# Substitutions in a minibinder against a bacterial uroporphyrinogen decarboxylase (URO-D) domain-containing protein

Target sequence: MSWDVSLYKFTRRYSNIQEIPGVEQPYPPGPLSEVQTAVSDVFPGTNWNAPVWGIYDSEFGSIEFNVGKDDLVPSLALHVRASNAIVGGILRLCERLGCQAIDISDSSFLDQCEHPAAGLERWREYRDQVIERLGANCFKLFCFESLYALGIESRQ

Starting binder: NDNHLSAEEIRALLRKAREMRRKVYRKIEERADDDDEEKKRRLREILNMIEFFRQVLQSQLEKM

Folding the sequences together gives this model.
């Protein structure tokens, strides 16, 4: 459960998904190390200990960056679980890499929207409805007990 | 009930949850080429539980 965004370095800048010709073949944003550096410059402290995934954590929430296993990155998939404050960073990352960002939920282009965070806001509203229905206190206790029971974490 | 957490307590739980998430991601990566689909499925379920718990905490912090 996340707000999902894909970054592509298209051969030119498009205004919407319908403008993309069937023969479009996006460029790679770059070599893996250059993409990781660009992400970490925009989102400082992104953890790359798992080479396929970069994990950015802040007080605003998190972004998971999936860049694949190839030496030449074909595209980026972002799984966002954060407040609206991080959307400006996504747009700066796009500028740095020469990419456009597509909201997977509605196929909108973030750089072509009057309100680029609209999809993220809908996801946060849905998240809050799920939390209200399920009750946060039971989940907190269950989550920690499950991790201890599975031996992933020690109680100390 | 006694579940009213301060912002500082919420931030501490968020730090712990992020640490646990990193451990689970590492285990998923170690098994990327593994044939044991049930173990991989259980790891992804654990990851989903951690992420939902983080979202509970994040939502509370945003409202403070």
């Amino acid at each position: 459960m996340s707000w999902d965004v894909s970054l592509y370095k298209f051969t030119r800048r498009y205004s919407n998904i319908q403008e993309i010709p069937g023969v479009e073949q996006p460029y790679p944003p770059g070599p893996l190390s250059e993409v990781q550096t660009a992400v970490s410059d925009v989102f400082p402290g992104t953890n790359w200990n798992a080479p396929v995934w970069g994990i950015y954590d802040s007080e605003f929430g998190s972004i998971e960056f999936n860049v694949g296993k190839d030496d030449l990155v074909p595209s980026l998939a972002l799984h966002v679980r954060a407040s609206n404050a991080i959307v400006g960073g996504i747009l700066r990352l796009c500028e740095r890499l020469g990419c456009q960002a597509i909201d997977i939920s509605d196929s909108s282009f973030l750089d072509q929207c009057e309100h680029p965070a609209a999809g993220l806001e809908r996801w946060r509203e849905y998240r809050d409805q799920v939390i209200e229905r399920l009750g946060a206190n039971c989940f907190k206790l269950f989550c920690f007990e499950s991790l201890y029971a599975l031996g992933i974490e020690s109680r100390q | 009930n006694d579940n009213h957490l301060s912002a500082e307590e919420i931030r501490a739980l968020l730090r712990k949850a992020r640490e646990m998430r990193r451990k689970v991601y590492r285990k998923i990566e170690e098994r990327a080429d593994d044939d044991d689909e049930e173990k991989k499925r259980r790891l992804r379920e654990i990851l989903n539980m951690i992420e939902f718990f983080r979202q509970v905490l994040q939502s509370q912090l945003e409202k403070m």

All structures here are computed, and every binding outcome is a prediction drawn from a modeled interface rather than a measurement.

## The binder's helices and the target's charged surface

Trial 1. Does the L61Y variant represent an improvement in binding?

Prediction: No, a regression, so the starting design remains the parent. Leu61, on the binder's second helix, has no stable target contact, and with tyrosine there the complex cannot be modeled reliably. The contacts do not explain why.

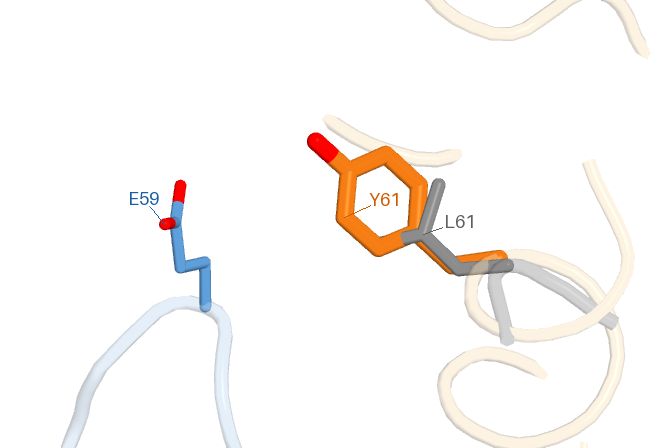
L61Y near target Glu59, with the old side chain gray, the new one orange and target residues blue. The close-ups each come from a single predicted structure, whose polar contacts are dashed; the text goes by what most predictions agree on, which may be fewer bonds.

Trial 2. Does R18L+R21K+E51N improve binding?

Prediction: Yes, and this becomes the parent. On the binder's first helix, Leu18 still touches target Asp57, while position 21 moves its salt bridge from Asp57 to Glu64, despite the like charge of target Arg81 nearby. Binder Asn51 keeps contact with Arg81 but gives up the salt bridge. The whole binder shifts, and no single substitution can take the credit.

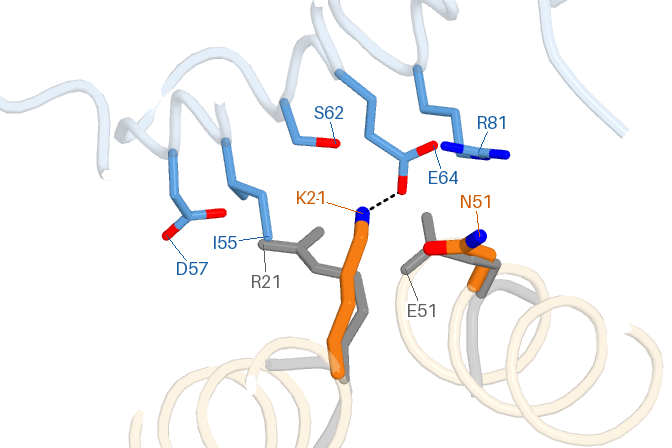
R21K and E51N with target Asp57, Glu64 and Arg81.

Trial 3. Does Q55D loosen the binder's hold?

Prediction: No, the hold becomes firmer, and Asp55 is kept. Binder Gln55 touches target Arg81, Trp123 and Arg127, hydrogen-bonding to Arg127. Aspartate retains only the Trp123 and Arg127 contacts, but its negative charge probably suits these arginine-rich surroundings.

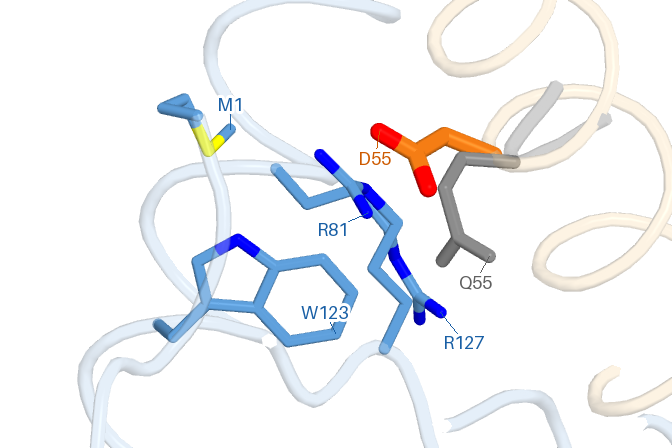
Q55D with target Arg81, Trp123 and Arg127.

## The target's hydrophobic helices

Trial 4. What happens to binding with K39M+F52Y+L61Y?

Prediction: It improves, and all three substitutions carry forward. Binder Met39 rests against target Leu150, which lysine only grazed. Binder Phe52 touches target Val130 and Leu134; tyrosine instead meets Ile131, Leu134 and Phe139 and hydrogen-bonds to the Gly135 backbone, plausibly anchoring the ring. Binder Tyr61, unfavorable alone in trial 1, now reaches target Glu59, so its effect may depend on context.

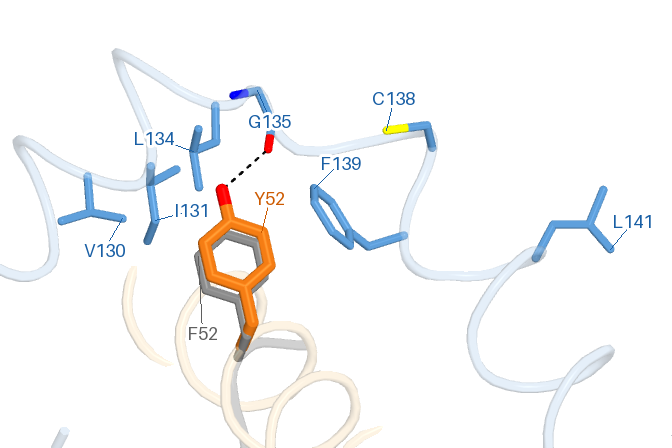
F52Y with target Ile131, Leu134, Gly135 and Phe139.

Trial 5. Is I46N+Y52F+D55Y an improvement on the parent?

Prediction: No, a large regression with no reliable placement, so the parent stays. Binder Ile46 lies against target Ser146, Leu147 and Leu150, a mostly nonpolar patch that probably disfavors asparagine. The variant also removes Tyr52's hydroxyl and the charge that now bridges binder Asp55 to target Arg81. Any of these could contribute.

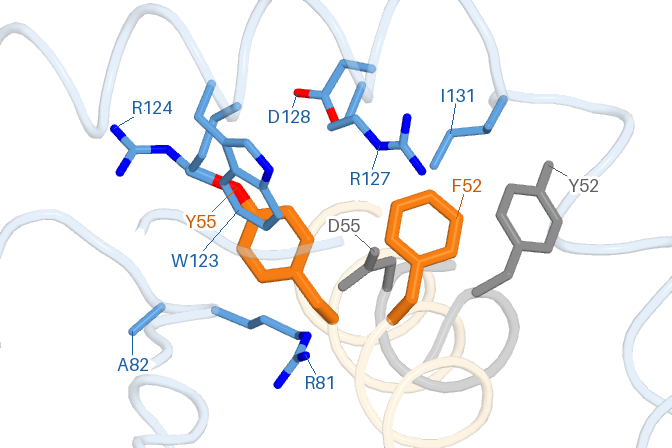
D55Y and Y52F with target Arg81, Trp123, Arg127 and Ile131.

Trial 6. Does I50Y+F53G+S59E improve binding?

Prediction: No, it makes binding far worse and is discarded. In the parent, binder Ile50 touches target Cys143, Phe53 touches Lys140, and Ser59 hydrogen-bonds to Asp128. The variant has no dependable bound model, but tyrosine may crowd the interface, glycine may weaken the helix, and glutamate may repel Asp128.

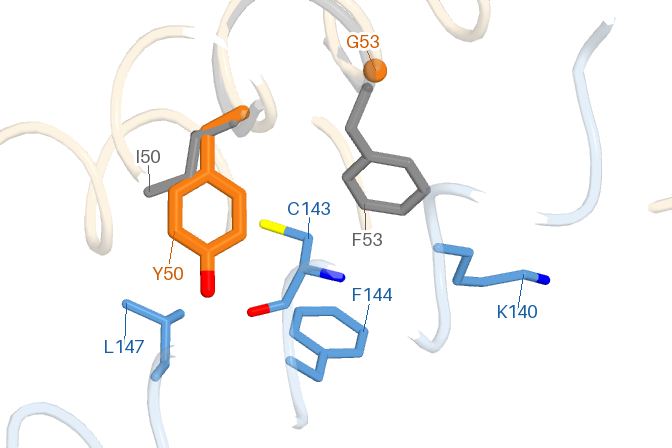
I50Y and F53G laid onto the parent's pose, with target Lys140, Cys143, Phe144 and Leu147.

## Around target Asp57, Leu150 and Glu153

Trial 7. Does L14T reduce the binder's grip?

Prediction: No, it tightens, giving a new parent. Binder Leu14 has no lasting target contact, and threonine only brushes target Asp57. Elsewhere, binder Asp33 gains a salt bridge to target Lys69, while binder Arg11 and Lys16 lose theirs. These mixed changes offer no clear explanation.

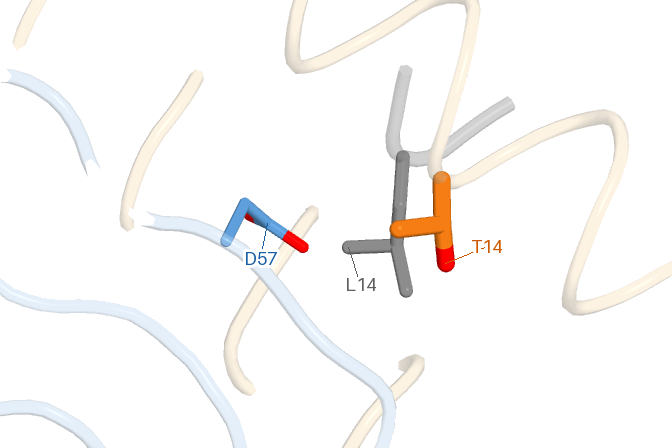
L14T beside target Asp57.

Trial 8. What does I46M do to binding?

Prediction: Very little, so Ile46 stays. Methionine preserves this binder position's contacts with target Ser146, Leu147 and Leu150 and adds Cys143. The patch appears to accept either hydrophobic shape.

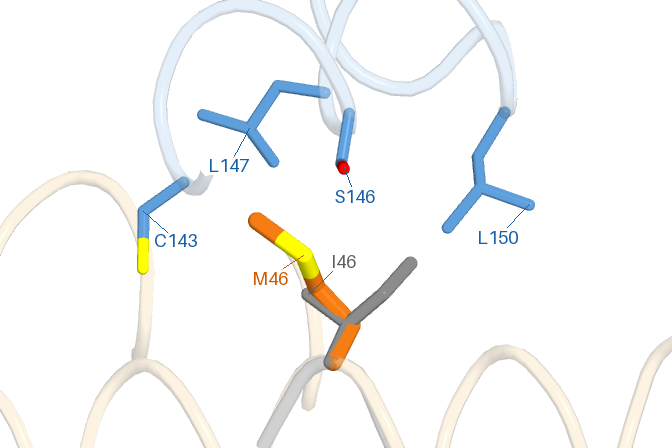
I46M with target Cys143, Ser146, Leu147 and Leu150.

Trial 9. Does the K23E variant represent a gain in binding?

Prediction: No; binding is neither better nor worse, and Lys23 remains. This binder lysine touches target Ile152 and forms a salt bridge with Glu153, and glutamate loses both interactions. The bridge apparently contributes little, perhaps because water competes for the charges.

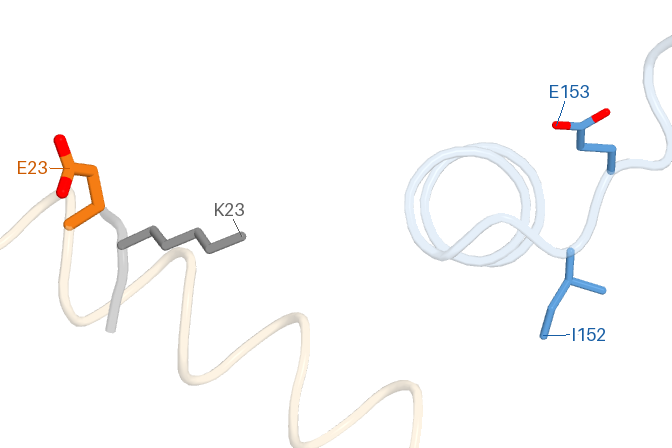
K23E with target Ile152 and Glu153.

## Around target Gly135 and Phe139

Trial 10. Does I50P+Y52F+F53L strengthen binding?

Prediction: No, binding is far worse, and the parent stands. No trustworthy complex emerges. Binder Ile50 only skims target Cys143, but proline lacks a backbone NH and could break the helix. Binder Phe52 cannot hydrogen-bond to target Gly135 as tyrosine does, and Leu53 replaces a ring that touches target Phe139. Their effects cannot be separated.

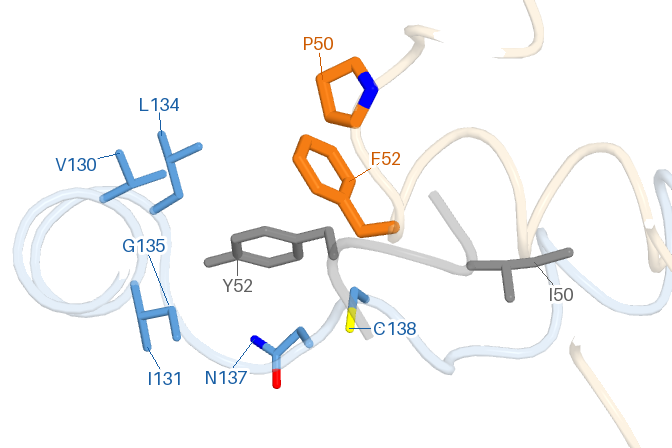
Y52F and I50P laid onto the parent's pose, with target Ile131, Leu134, Gly135 and Cys138.

Trial 11. Does M49Y weaken the binder's hold?

Prediction: No, the hold is essentially unaffected, and Met49 stays. The binder's methionine touches target Phe142, and tyrosine reaches Phe139 as well. Losses elsewhere, including binder Lys21's packing against target Glu64, may offset the added aromatic contact.

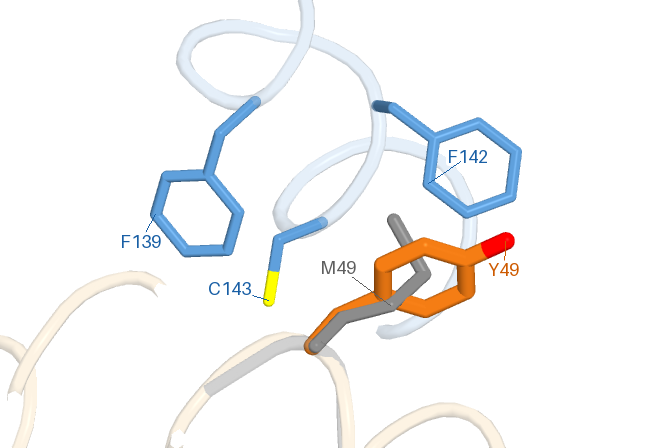
M49Y with target Phe139, Phe142 and Cys143.

Trial 12. What happens with R22N+Y52H+R54Q?

Prediction: Binding is roughly unchanged, so the parent is retained. Binder Asn22 only grazes target Asn47, which arginine rests against. Binder Gln54 trades arginine's bonds to target Asp57 and Ser58 for a hydrogen bond to Ser62. Binder His52 preserves the contacts with target Ile131 and Leu134 and the Gly135 hydrogen bond, suggesting that another hydrogen-bonding ring can serve here.

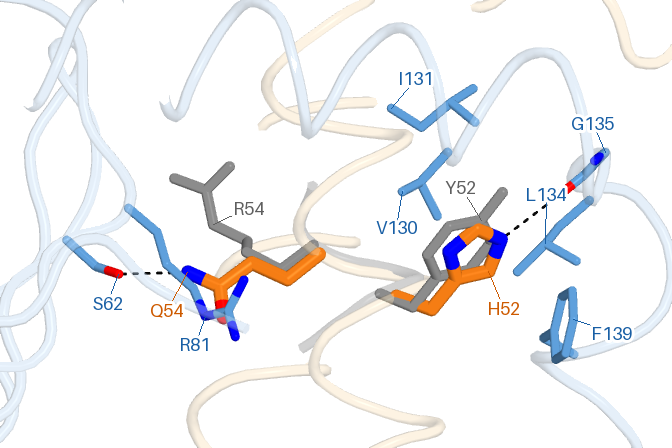
Y52H and R54Q with target Ser62, Ile131, Leu134 and Gly135.

## The target's strands and neighboring helices

Trial 13. Is E29A an improvement?

Prediction: No; binding is about the same, and Glu29 stays. This binder glutamate touches target Ala50 and Val52 and hydrogen-bonds to the Val52 backbone, whereas alanine touches only Pro51. The hydrogen bond seems dispensable.

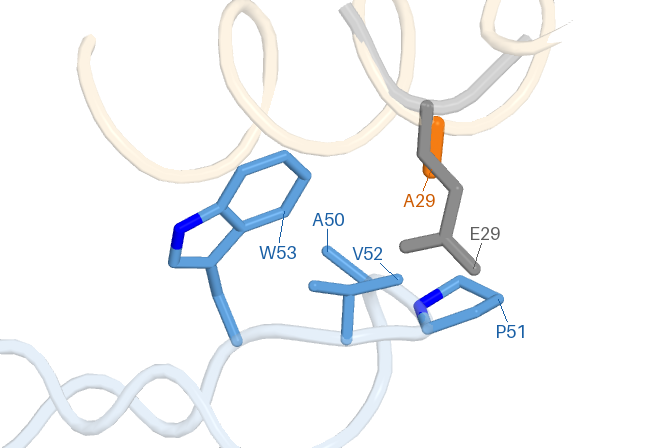
E29A with target Ala50, Pro51, Val52 and Trp53.

Trial 14. Does Y25L+N48M+R54L improve binding?

Prediction: Yes, and this becomes the parent. Binder Leu25 keeps tyrosine's contact with target Trp53 but loses Ile55 and the hydrogen bond to Glu64. Binder position 48 makes no persistent contact either way. Binder Leu54 lies against target Arg81, while binder Arg11 takes over Arg54's bonds to target Asp57 and Ser58. Removing a positive charge near Arg81 might contribute, although the trial 12 variant did so without a gain.

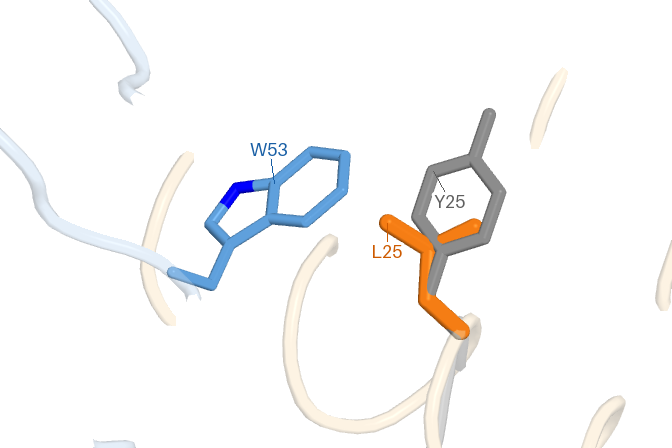
Y25L beside target Trp53, with the old binder laid onto the new pose.

Trial 15. Does L5F+R15Y+D55E reduce the hold on the target?

Prediction: No, it is roughly unchanged, and the parent stays. Binder Phe5 brushes target Lys140, where leucine has no regular partner. Binder Tyr15 exchanges a salt bridge to target Asp57 for contacts with Asn47 and Ile55. Binder Glu55 preserves the salt bridge to target Arg81, suggesting that either acid fits.

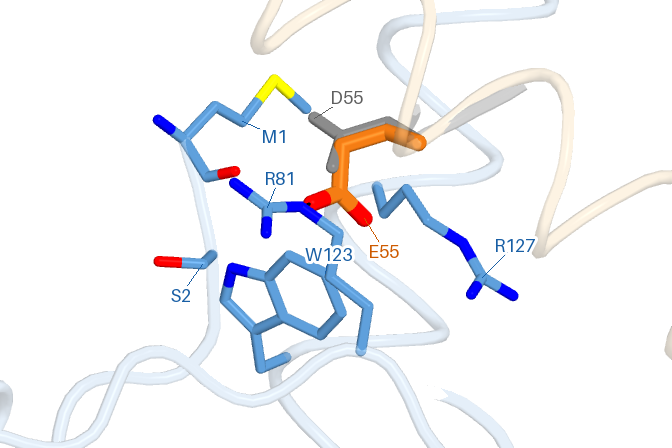
D55E with target Met1, Arg81, Trp123 and Arg127.

Trial 16. What becomes of binding with L18R+M39K+Y52F?

Prediction: It weakens, so these reversions are dropped. The binder shifts, and its Arg18 bonds to target Asp57 and Ser58 as its Arg11 loses them, abandoning leucine's contacts with target Ile55 and Glu64. Binder Lys39 leaves target Leu150, and binder Phe52 lacks the Gly135 hydrogen bond. All three Y52F variants lose ground, which hints that the bond matters, but each carries other substitutions.

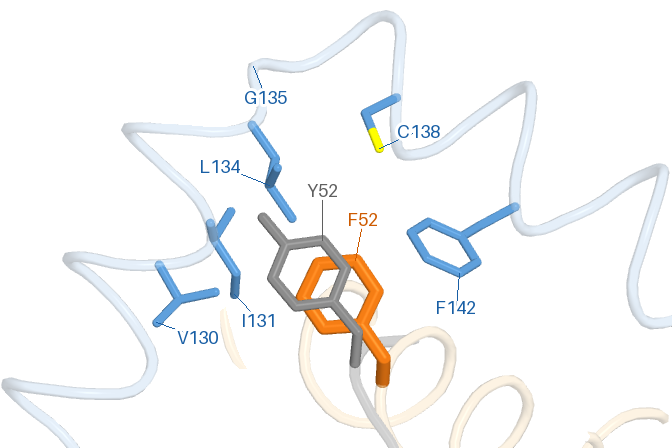
Y52F with target Ile131, Leu134, Gly135 and Phe142.

Trial 17. Does the E45M+I46M+S59A variant represent an improvement?

Prediction: No; binding is neither better nor worse, and the parent stands. Binder position 45 stays clear of the target, while Met46 keeps target Ser146 and Leu147 but loses Leu150. Binder Ala59 still touches target Arg127 without serine's hydrogen bond to Asp128, so that bond appears optional.

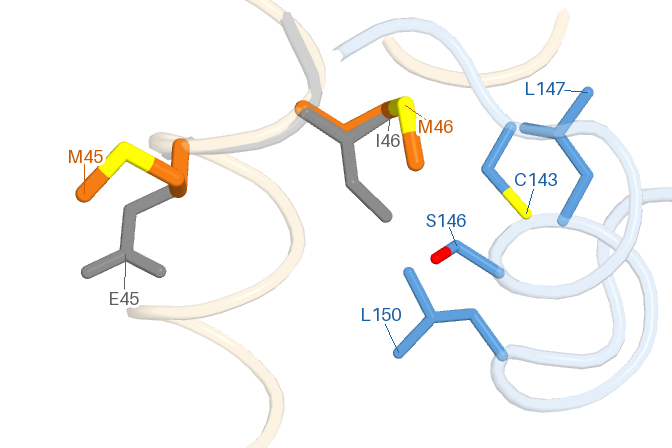
I46M and E45M with target Cys143, Ser146, Leu147 and Leu150.

## What this target wants from a binder

The best design comes from trial 14 and is predicted to bind far better than the start, with a confidently modeled interface.

Its sequence: NDNHLSAEEIRALTRKALEMKRKVLRKIEERADDDDEEMKRRLREILMMINYFLDVLQSQYEKM

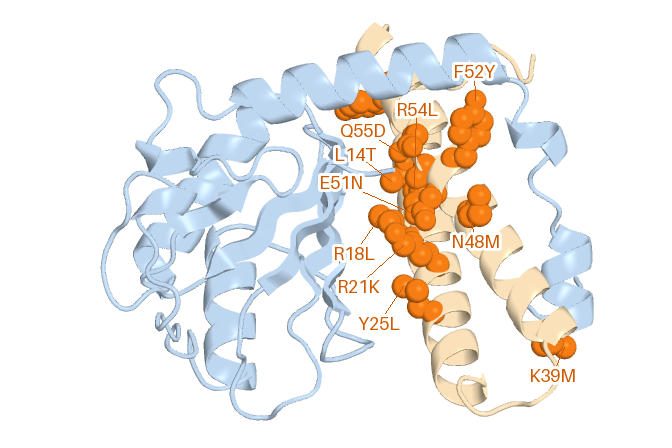
The final complex, with the target pale blue, the binder pale orange and side chains that differ from the start as orange spheres.

The predictions favor a hydrogen-bonding ring at binder position 52, tyrosine or possibly histidine, lying against target Ile131 and Leu134 and reaching the Gly135 backbone. They also favor an acid at binder position 55, beside target Arg81 and Arg127. Binder Glu62 pairs with the same arginine cluster, though it is never varied.

Hydrophobic binder residues cover the target's nonpolar surface: isoleucine or methionine at 46 against Leu147, Met39 against Leu150, and Ile50 against Phe142. Across the target's strands, the best design places Leu18 on Ile55 and Leu25 on Trp53, with Arg11 and Arg15 pairing with Asp57, and Lys21 with Glu64. Binder positions 23, 29 and 49 tolerate the changes tried.

The predictions disfavor combinations that put proline or glycine in the binder's second helix, replace Ile50 and Phe53, make position 46 polar, remove the acid at 55 or the hydrogen bond at 52, or set glutamate at 59 opposite target Asp128. These warnings are inferences from grouped substitutions. Extra contacts alone do not reliably improve predicted binding.